Fitting a helical minibinder to a cupin surface

How does a pair of helices cover a protein surface that mixes oily side chains with polar and charged ones? Nonpolar groups gain from being hidden from water, while polar groups need new partners if their water is taken away. That is the problem posed by our site, a patch of strands and loops on a cupin domain-containing protein from Ensifer.

The target's sequence is MSLSTNCPGFIDILGPQIRFLTPYIENPNAYCVIDAVVPAGVQVPLHSHGERETLVILAGKIEAFKDDEWLSYSAGDVLDIPSGVRHAIRNSSGEPVNLLMVTYESMRHFFQSVGVVVGSDERKPNEDRVRTFVSAAIGNGYWLGSEEDNRAIGLGA

Our starting binder, 66 residues long, is DDDDDDDDEKQIIFYIIQLPQLKKVFKLVKKKLGPKLQKAIDKIEKIVLKEHFEDFEKFLKKIAKK

Predicted starting complex, target first:
Amino acid sequence: MSLSTNCPGFIDILGPQIRFLTPYIENPNAYCVIDAVVPAGVQVPLHSHGERETLVILAGKIEAFKDDEWLSYSAGDVLDIPSGVRHAIRNSSGEPVNLLMVTYESMRHFFQSVGVVVGSDERKPNEDRVRTFVSAAIGNGYWLGSEEDNRAIGLGA
Amino acid sequence: DDDDDDDDEKQIIFYIIQLPQLKKVFKLVKKKLGPKLQKAIDKIEKIVLKEHFEDFEKFLKKIAKK
């Protein structure tokens, strides 16, 4: 019943860890502001979704694939990913990256449907979590790049 | 009549309530940052608030035409 038994505000999304800074609003098109940490070595494979995503890098360096190229973003940089644009993210720096994400409440719903509270499962992502993620993403109409799509841009599986 | 009008009014109230919350969150985040990062937040805030405001204005114009 109480939220005090878990790390409040952070959930693991198959690598990135997030918490919501704005309260829940019952409108999928309302803005949602998210505090995120991308641990060293984490990759977010190539994908797209209808929700616009705007990121402000607060600390560290992250790389993003968009418009057929990888670009590096460091503290103070802004990465804007328009609706439907295919993108990928990777942290190859050896240090965690902190960032702020502005997106929509529909993305909060997705994250909550696939996320695991940090500290409740110490194992790395497994087949069941991946299957849940893929199923939920497809059910939300998201596009997920194939293994070949990701290999072509230098990502593993 | 009541179904459509109630939904539109709920959306107007919803968007009006959200804007102050967004401004509050961005203000709190900026308090913890140096000037370079504050400027980065200002850019995001401007983009987000401008986009949200334009969508809200379109909605208000739609309601005013009913």

Every structure and outcome here comes from prediction, and nothing has been measured. Each candidate makes one replacement in the binder and is compared with the incumbent, the best design so far.

Candidate 1. F26→K, in the first helix, is disfavored by the calculation. The phenylalanine rests against target L100 and V102, and with lysine there is no reliable pose to inspect. Putting a charge where a ring covered two nonpolar side chains is the likely cost. The starting design remains the incumbent.

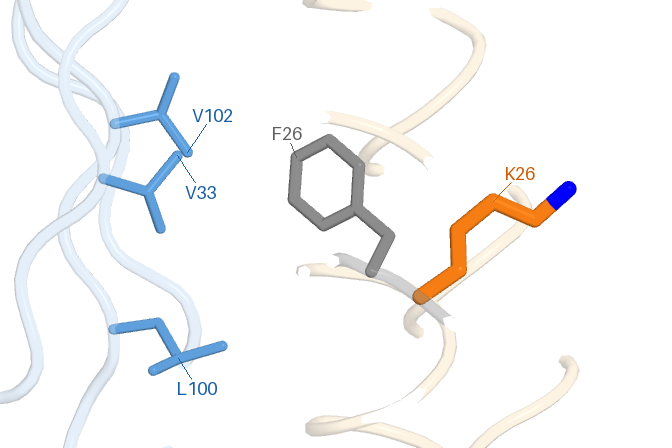
F26→K beside target V33, L100 and V102, with the old side chain in gray, the new one in orange and target residues in blue. Dashes in these pictures mark polar contacts in a single prediction; some don't hold up in repeat predictions, and the text doesn't count them.

Candidate 2. I44→A, in the second helix, is strongly favored by the calculation. Isoleucine presses on target T54, V56 and V102, whereas alanine only grazes the first two. Meanwhile, binder I47 gains contact with target D80. So why would a smaller residue help? Perhaps the branched side chain keeps the helix from settling against the strands. We carry A44 forward.

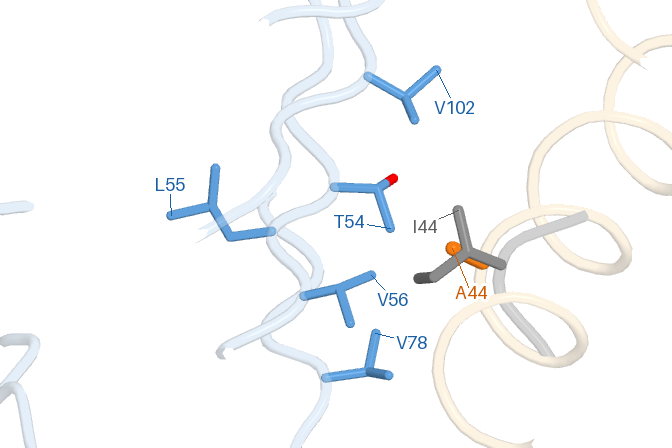
I44→A with target T54, L55, V56, V78 and V102.

Candidate 3. With V29→L, in the first helix, the calculation shows no real preference. Valine just brushes target L21, while the longer leucine reaches target L100. Binder I41 also moves from target V56 to L100. This looks like an even exchange of nonpolar contacts, and V29 stays.

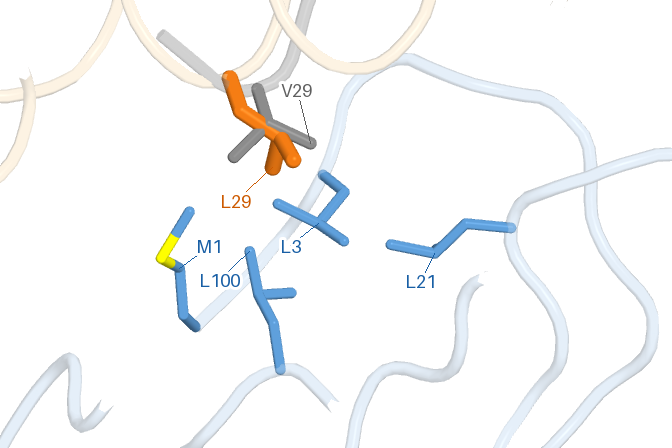
V29→L with target M1, L3, L21 and L100.

Candidate 4. The calculation disfavors L33→F, in the loop between the helices. The ring turns a glancing contact with target L58 into a full one. However, binder K36 loses its hydrogen bond to the backbone of target A75, and binder I41 leaves target V56. The extra bulk may be displacing the second helix, so we keep L33.

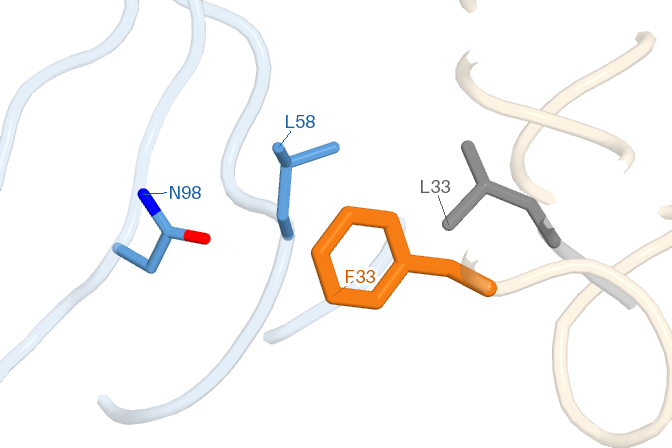
L33→F with target L58 and N98.

Candidate 5. H52→L, in the second helix, is favored by the calculation. Both side chains lie against target Y31, but leucine can cover that ring without burying polar nitrogens, which may be its advantage. The backbone of binder V48 now forms a hydrogen bond to the same tyrosine, and binder F14 moves off it onto target N27 and A30. This is our new incumbent.

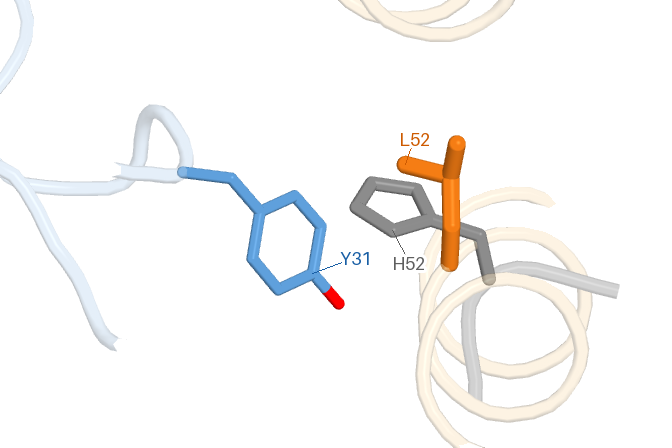
H52→L with target Y31.

Candidate 6. K36→Y, near the start of the second helix, is heavily disfavored by the calculation. Lysine makes a hydrogen bond to the backbone of target A75, and the tyrosine variant cannot be placed on the target with confidence. A rigid ring may be unable to stand in for a flexible, amine-tipped chain, though we have no pose to confirm that. K36 is retained.

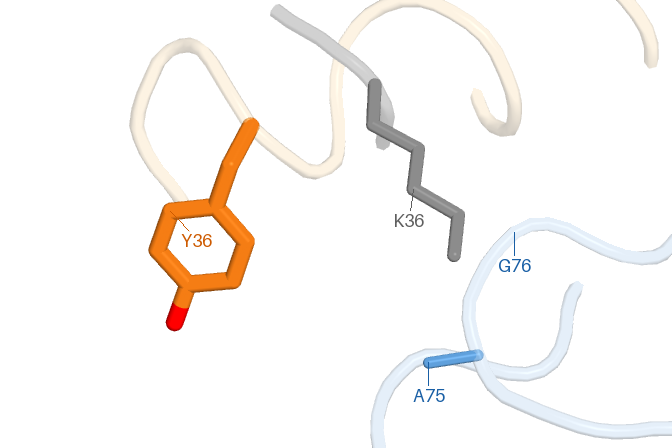
K36→Y with target A75 and G76.

Candidate 7. V25→M, in the first helix, leaves the calculation indifferent. Valine touches target T22 and V33, and methionine keeps both while adding target L21. The spot apparently accepts a longer nonpolar chain without rewarding it. The incumbent keeps its valine.

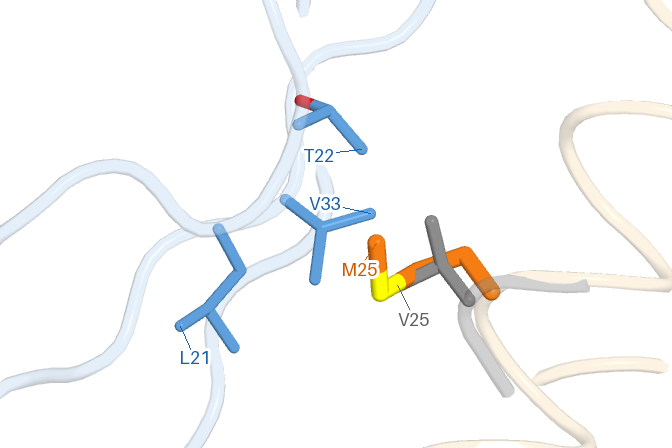
V25→M with target L21, T22 and V33.

Candidate 8. E51→I, in the second helix, is neither favored nor disfavored by the calculation. Glutamate forms hydrogen bonds to target Y31 and Y104 and a salt bridge with target R52, while isoleucine simply leans on R52. Losing that network costs surprisingly little, possibly because it only just repays the price of stripping water from a carboxylate. E51 stays.

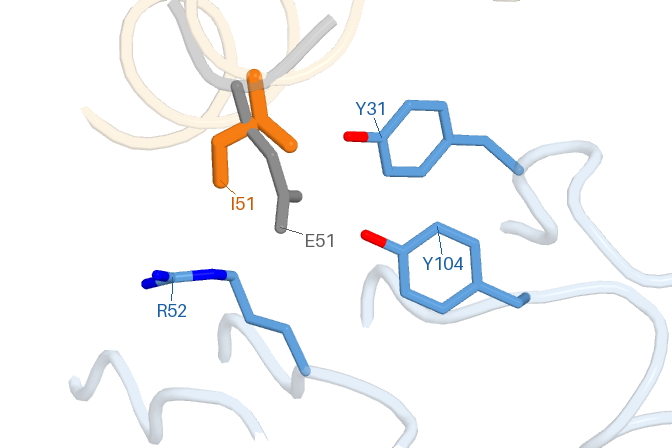
E51→I with target Y31, R52 and Y104.

Candidate 9. The calculation strongly disfavors V25→K. Where valine sits against target T22 and V33, lysine leaves us without a trustworthy pose. Recall that methionine, also long and flexible, is tolerated here. That points to charge, more than length, as the problem on this largely nonpolar patch. We stay with V25.

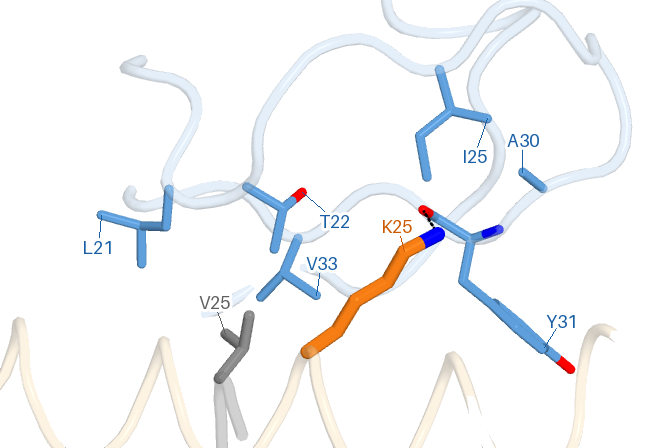
V25→K with target L21, T22, I25, A30, Y31 and V33.

Candidate 10. For A40→K, in the second helix, the calculation comes out about even. Lysine keeps alanine's contact with target G76, but the pose shifts. Binder I13 and Q18 gain target I25, binder F14 trades target N27 and A30 for Y31, and binder L22 loses that tyrosine. The gains and losses seem to balance, and A40 remains.

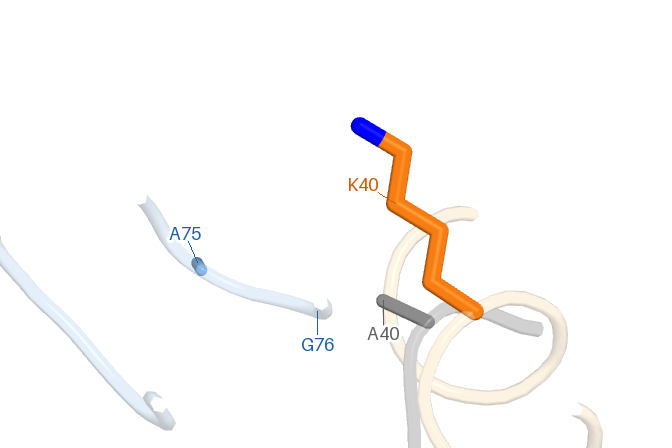
A40→K with target A75 and G76, the old binder laid onto the new pose.

Candidate 11. A40→N is sharply disfavored by the calculation. Alanine's close fit against target G76 gives way to faint contacts with target V56, I57, L58 and G76, and the pose moves. Binder Q18 and Q21 find new hydrogen bonds to the target backbone, but F14 loses target N27 and A30, and Q18 also loses A30. Since lysine is tolerated, size alone is an unlikely explanation. Asparagine may hold its polar amide too near nonpolar surface, and it is also a poor helix former. We keep alanine.

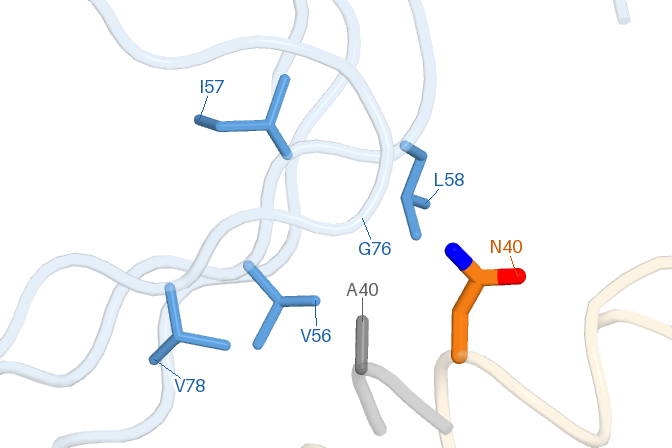
A40→N with target V56, I57, L58, G76 and V78.

Candidate 12. The calculation favors Q21→M, in the first helix. Glutamine only skims target I25, whereas methionine settles against both I25 and target T22. A flexible nonpolar chain plausibly suits their methyl groups better than an amide does. Although binder Q18 gives up its packing against target Y31, this candidate becomes the incumbent.

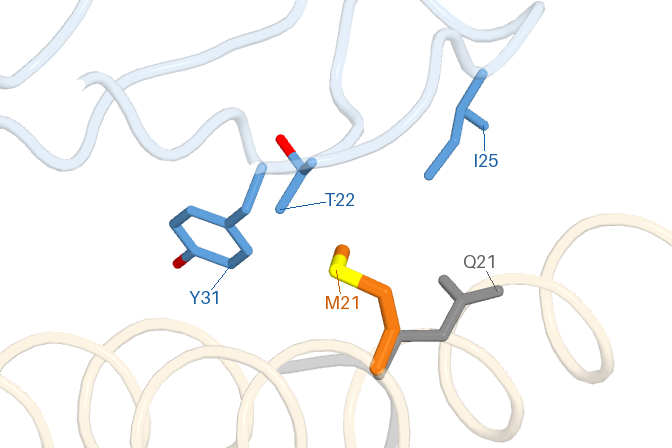
Q21→M with target T22, I25 and Y31.

Candidate 13. I41→L, in the second helix, is disfavored by the calculation. Leucine keeps isoleucine's contact with target V56 and adds target L100, while binder E51 gains packing against target R52. These contacts do not explain the setback. The two isomers branch differently, so shape may matter, and I41 is retained.

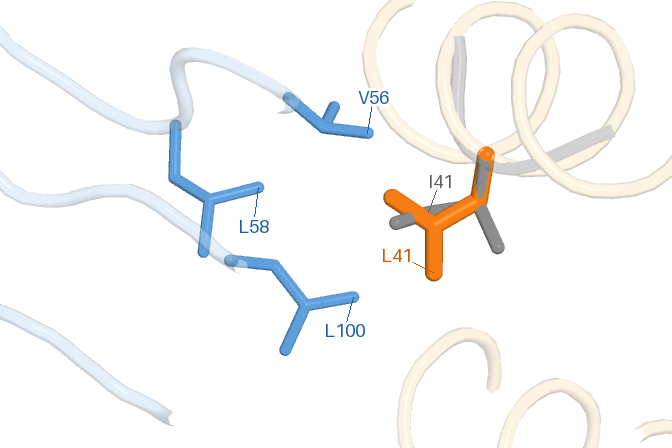
I41→L with target V56, L58 and L100.

Candidate 14. D55→E, in the second helix, makes little difference to the calculation. Neither residue holds a steady contact with the target, and the replacement preserves the charge while adding just one methylene. The incumbent stands.

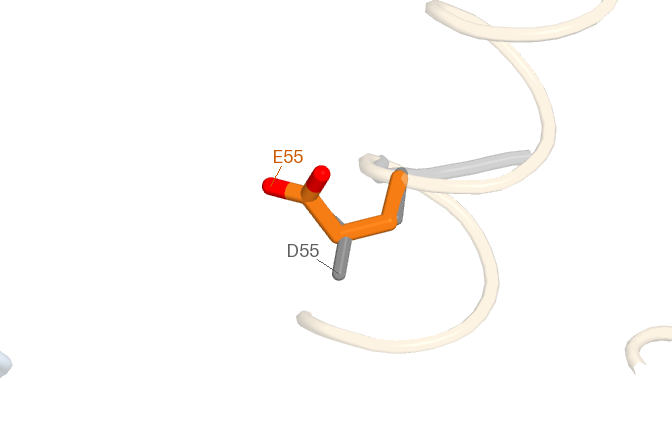
D55→E, with no target residue near enough to draw.

Candidate 15. L33→Y is strongly disfavored by the calculation. Like phenylalanine, tyrosine makes fuller contact with target L58 than leucine does, and again binder I41 loses target V56. Both rings seem to win a local contact at the expense of the second helix, and the hydroxyl may add a further penalty. L33 stays.

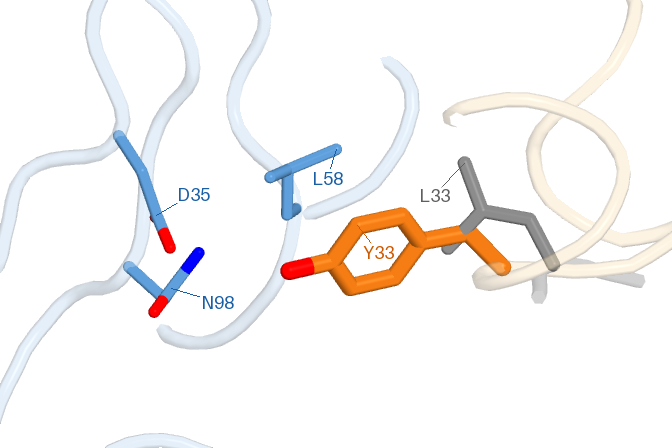
L33→Y with target D35, L58 and N98.

Candidate 16. The calculation treats K24→E, in the first helix, as roughly a tie. The charge is reversed, but neither side chain engages the target consistently. Both are presumably content in water, and we keep the lysine.

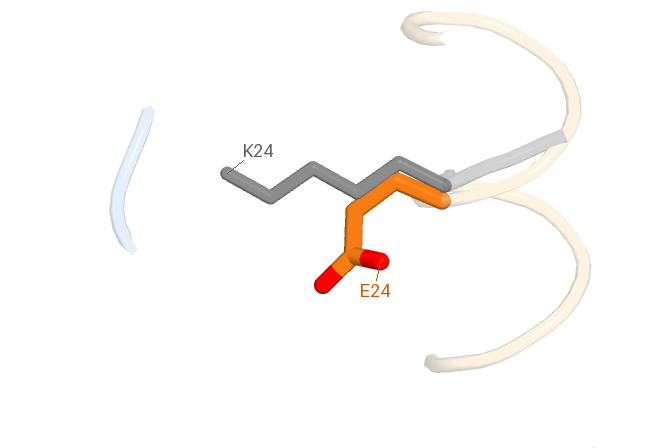
K24→E, with no target residue within drawing range.

Candidate 17. M21→H is disfavored by the calculation. Histidine holds on to target I25 but loses methionine's contact with target T22, and binder F26 comes away from target L100. Together with the earlier glutamine, this suggests that polar side chains cover this spot less well than a pliable nonpolar one. M21 remains.

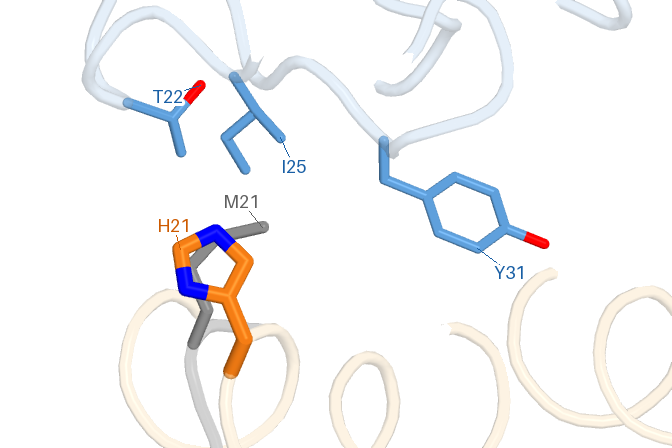
M21→H with target T22, I25 and Y31.

Candidate 18. With D6→I, in the binder's acidic opening stretch, the calculation is essentially unmoved. Neither aspartate nor isoleucine makes lasting contact with the target, so the added nonpolar surface has no evident partner. The incumbent is unchanged.

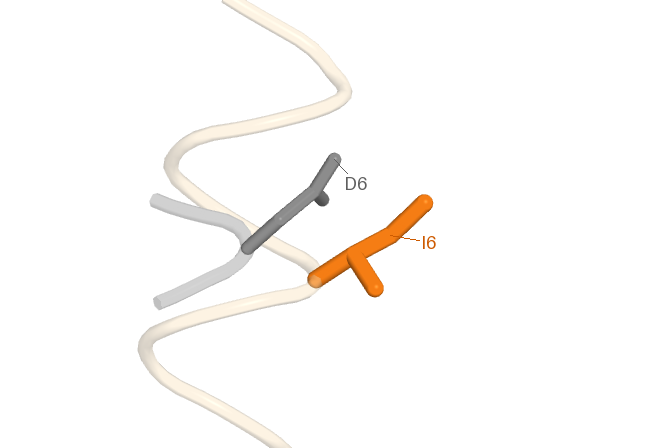
D6→I, with no target residue close enough to show.

Candidate 19. I17→D, in the first helix, is favored by the calculation. Neither residue touches the target steadily, but binder M21 gains contact with target Y31. The benefit is presumably indirect, perhaps a small adjustment of the helix, and the contacts do not establish its cause. We carry D17 forward.

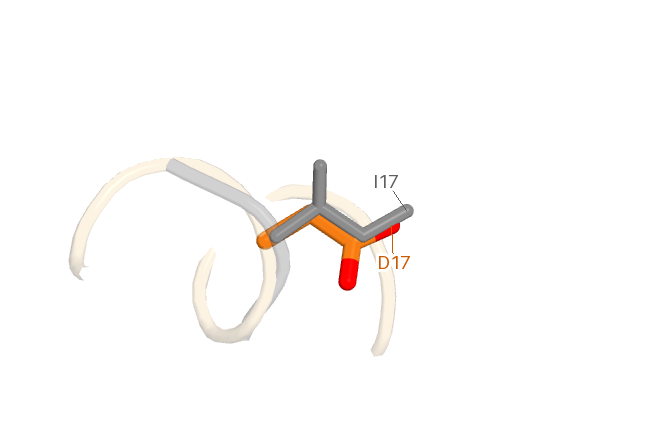
I17→D, with no target residue near enough to appear.

The best design overall therefore combines I44→A, H52→L, Q21→M and I17→D. The calculation favors it strongly over the starting design and models its interface with confidence.

Its sequence is DDDDDDDDEKQIIFYIDQLPMLKKVFKLVKKKLGPKLQKAIDKAEKIVLKELFEDFEKFLKKIAKK

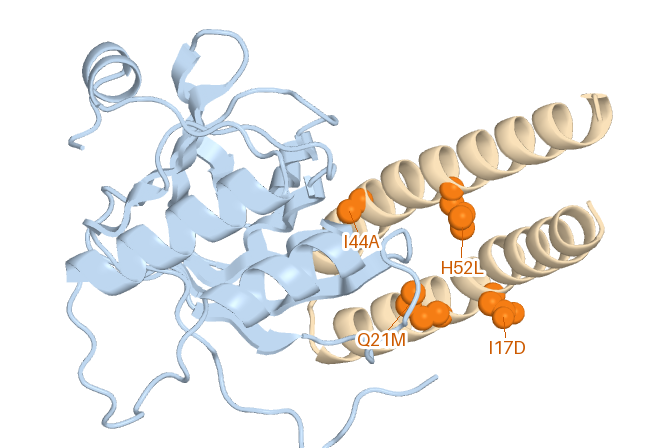
The final complex, with the target in pale blue, the binder in pale orange and side chains that differ from the start as orange spheres.

So what does this target want from a binder? The predictions favor a mostly nonpolar face, carefully sized. On the first helix, that means F26 over target L100 and V102, valine or methionine at 25 against target T22 and V33, and methionine at 21 beside target T22 and Y31. On the second, it means a small alanine at 44, isoleucine at 41 against target V56, and leucine at 52 on target Y31.

That tyrosine is a hub in the final model, also meeting binder Q18, L22, V48 and E51, although E51's polar network appears dispensable. Binder F14 covers the target loop around A30, L37 covers target L58 and A75, and I47 covers target T54 and D80, but none of these three is tested by replacement. Away from the interface, the predictions prefer aspartate to isoleucine at 17 and are indifferent to the changes tried at 6, 24 and 55.

On the binder, the predictions argue against lysine at 25 or 26, aromatic rings at 33, tyrosine at 36, asparagine at 40, leucine at 41 and histidine at 21. An added contact is no guarantee of better predicted binding, and the calculation seems to favor side chains that let both helices sit against the target together.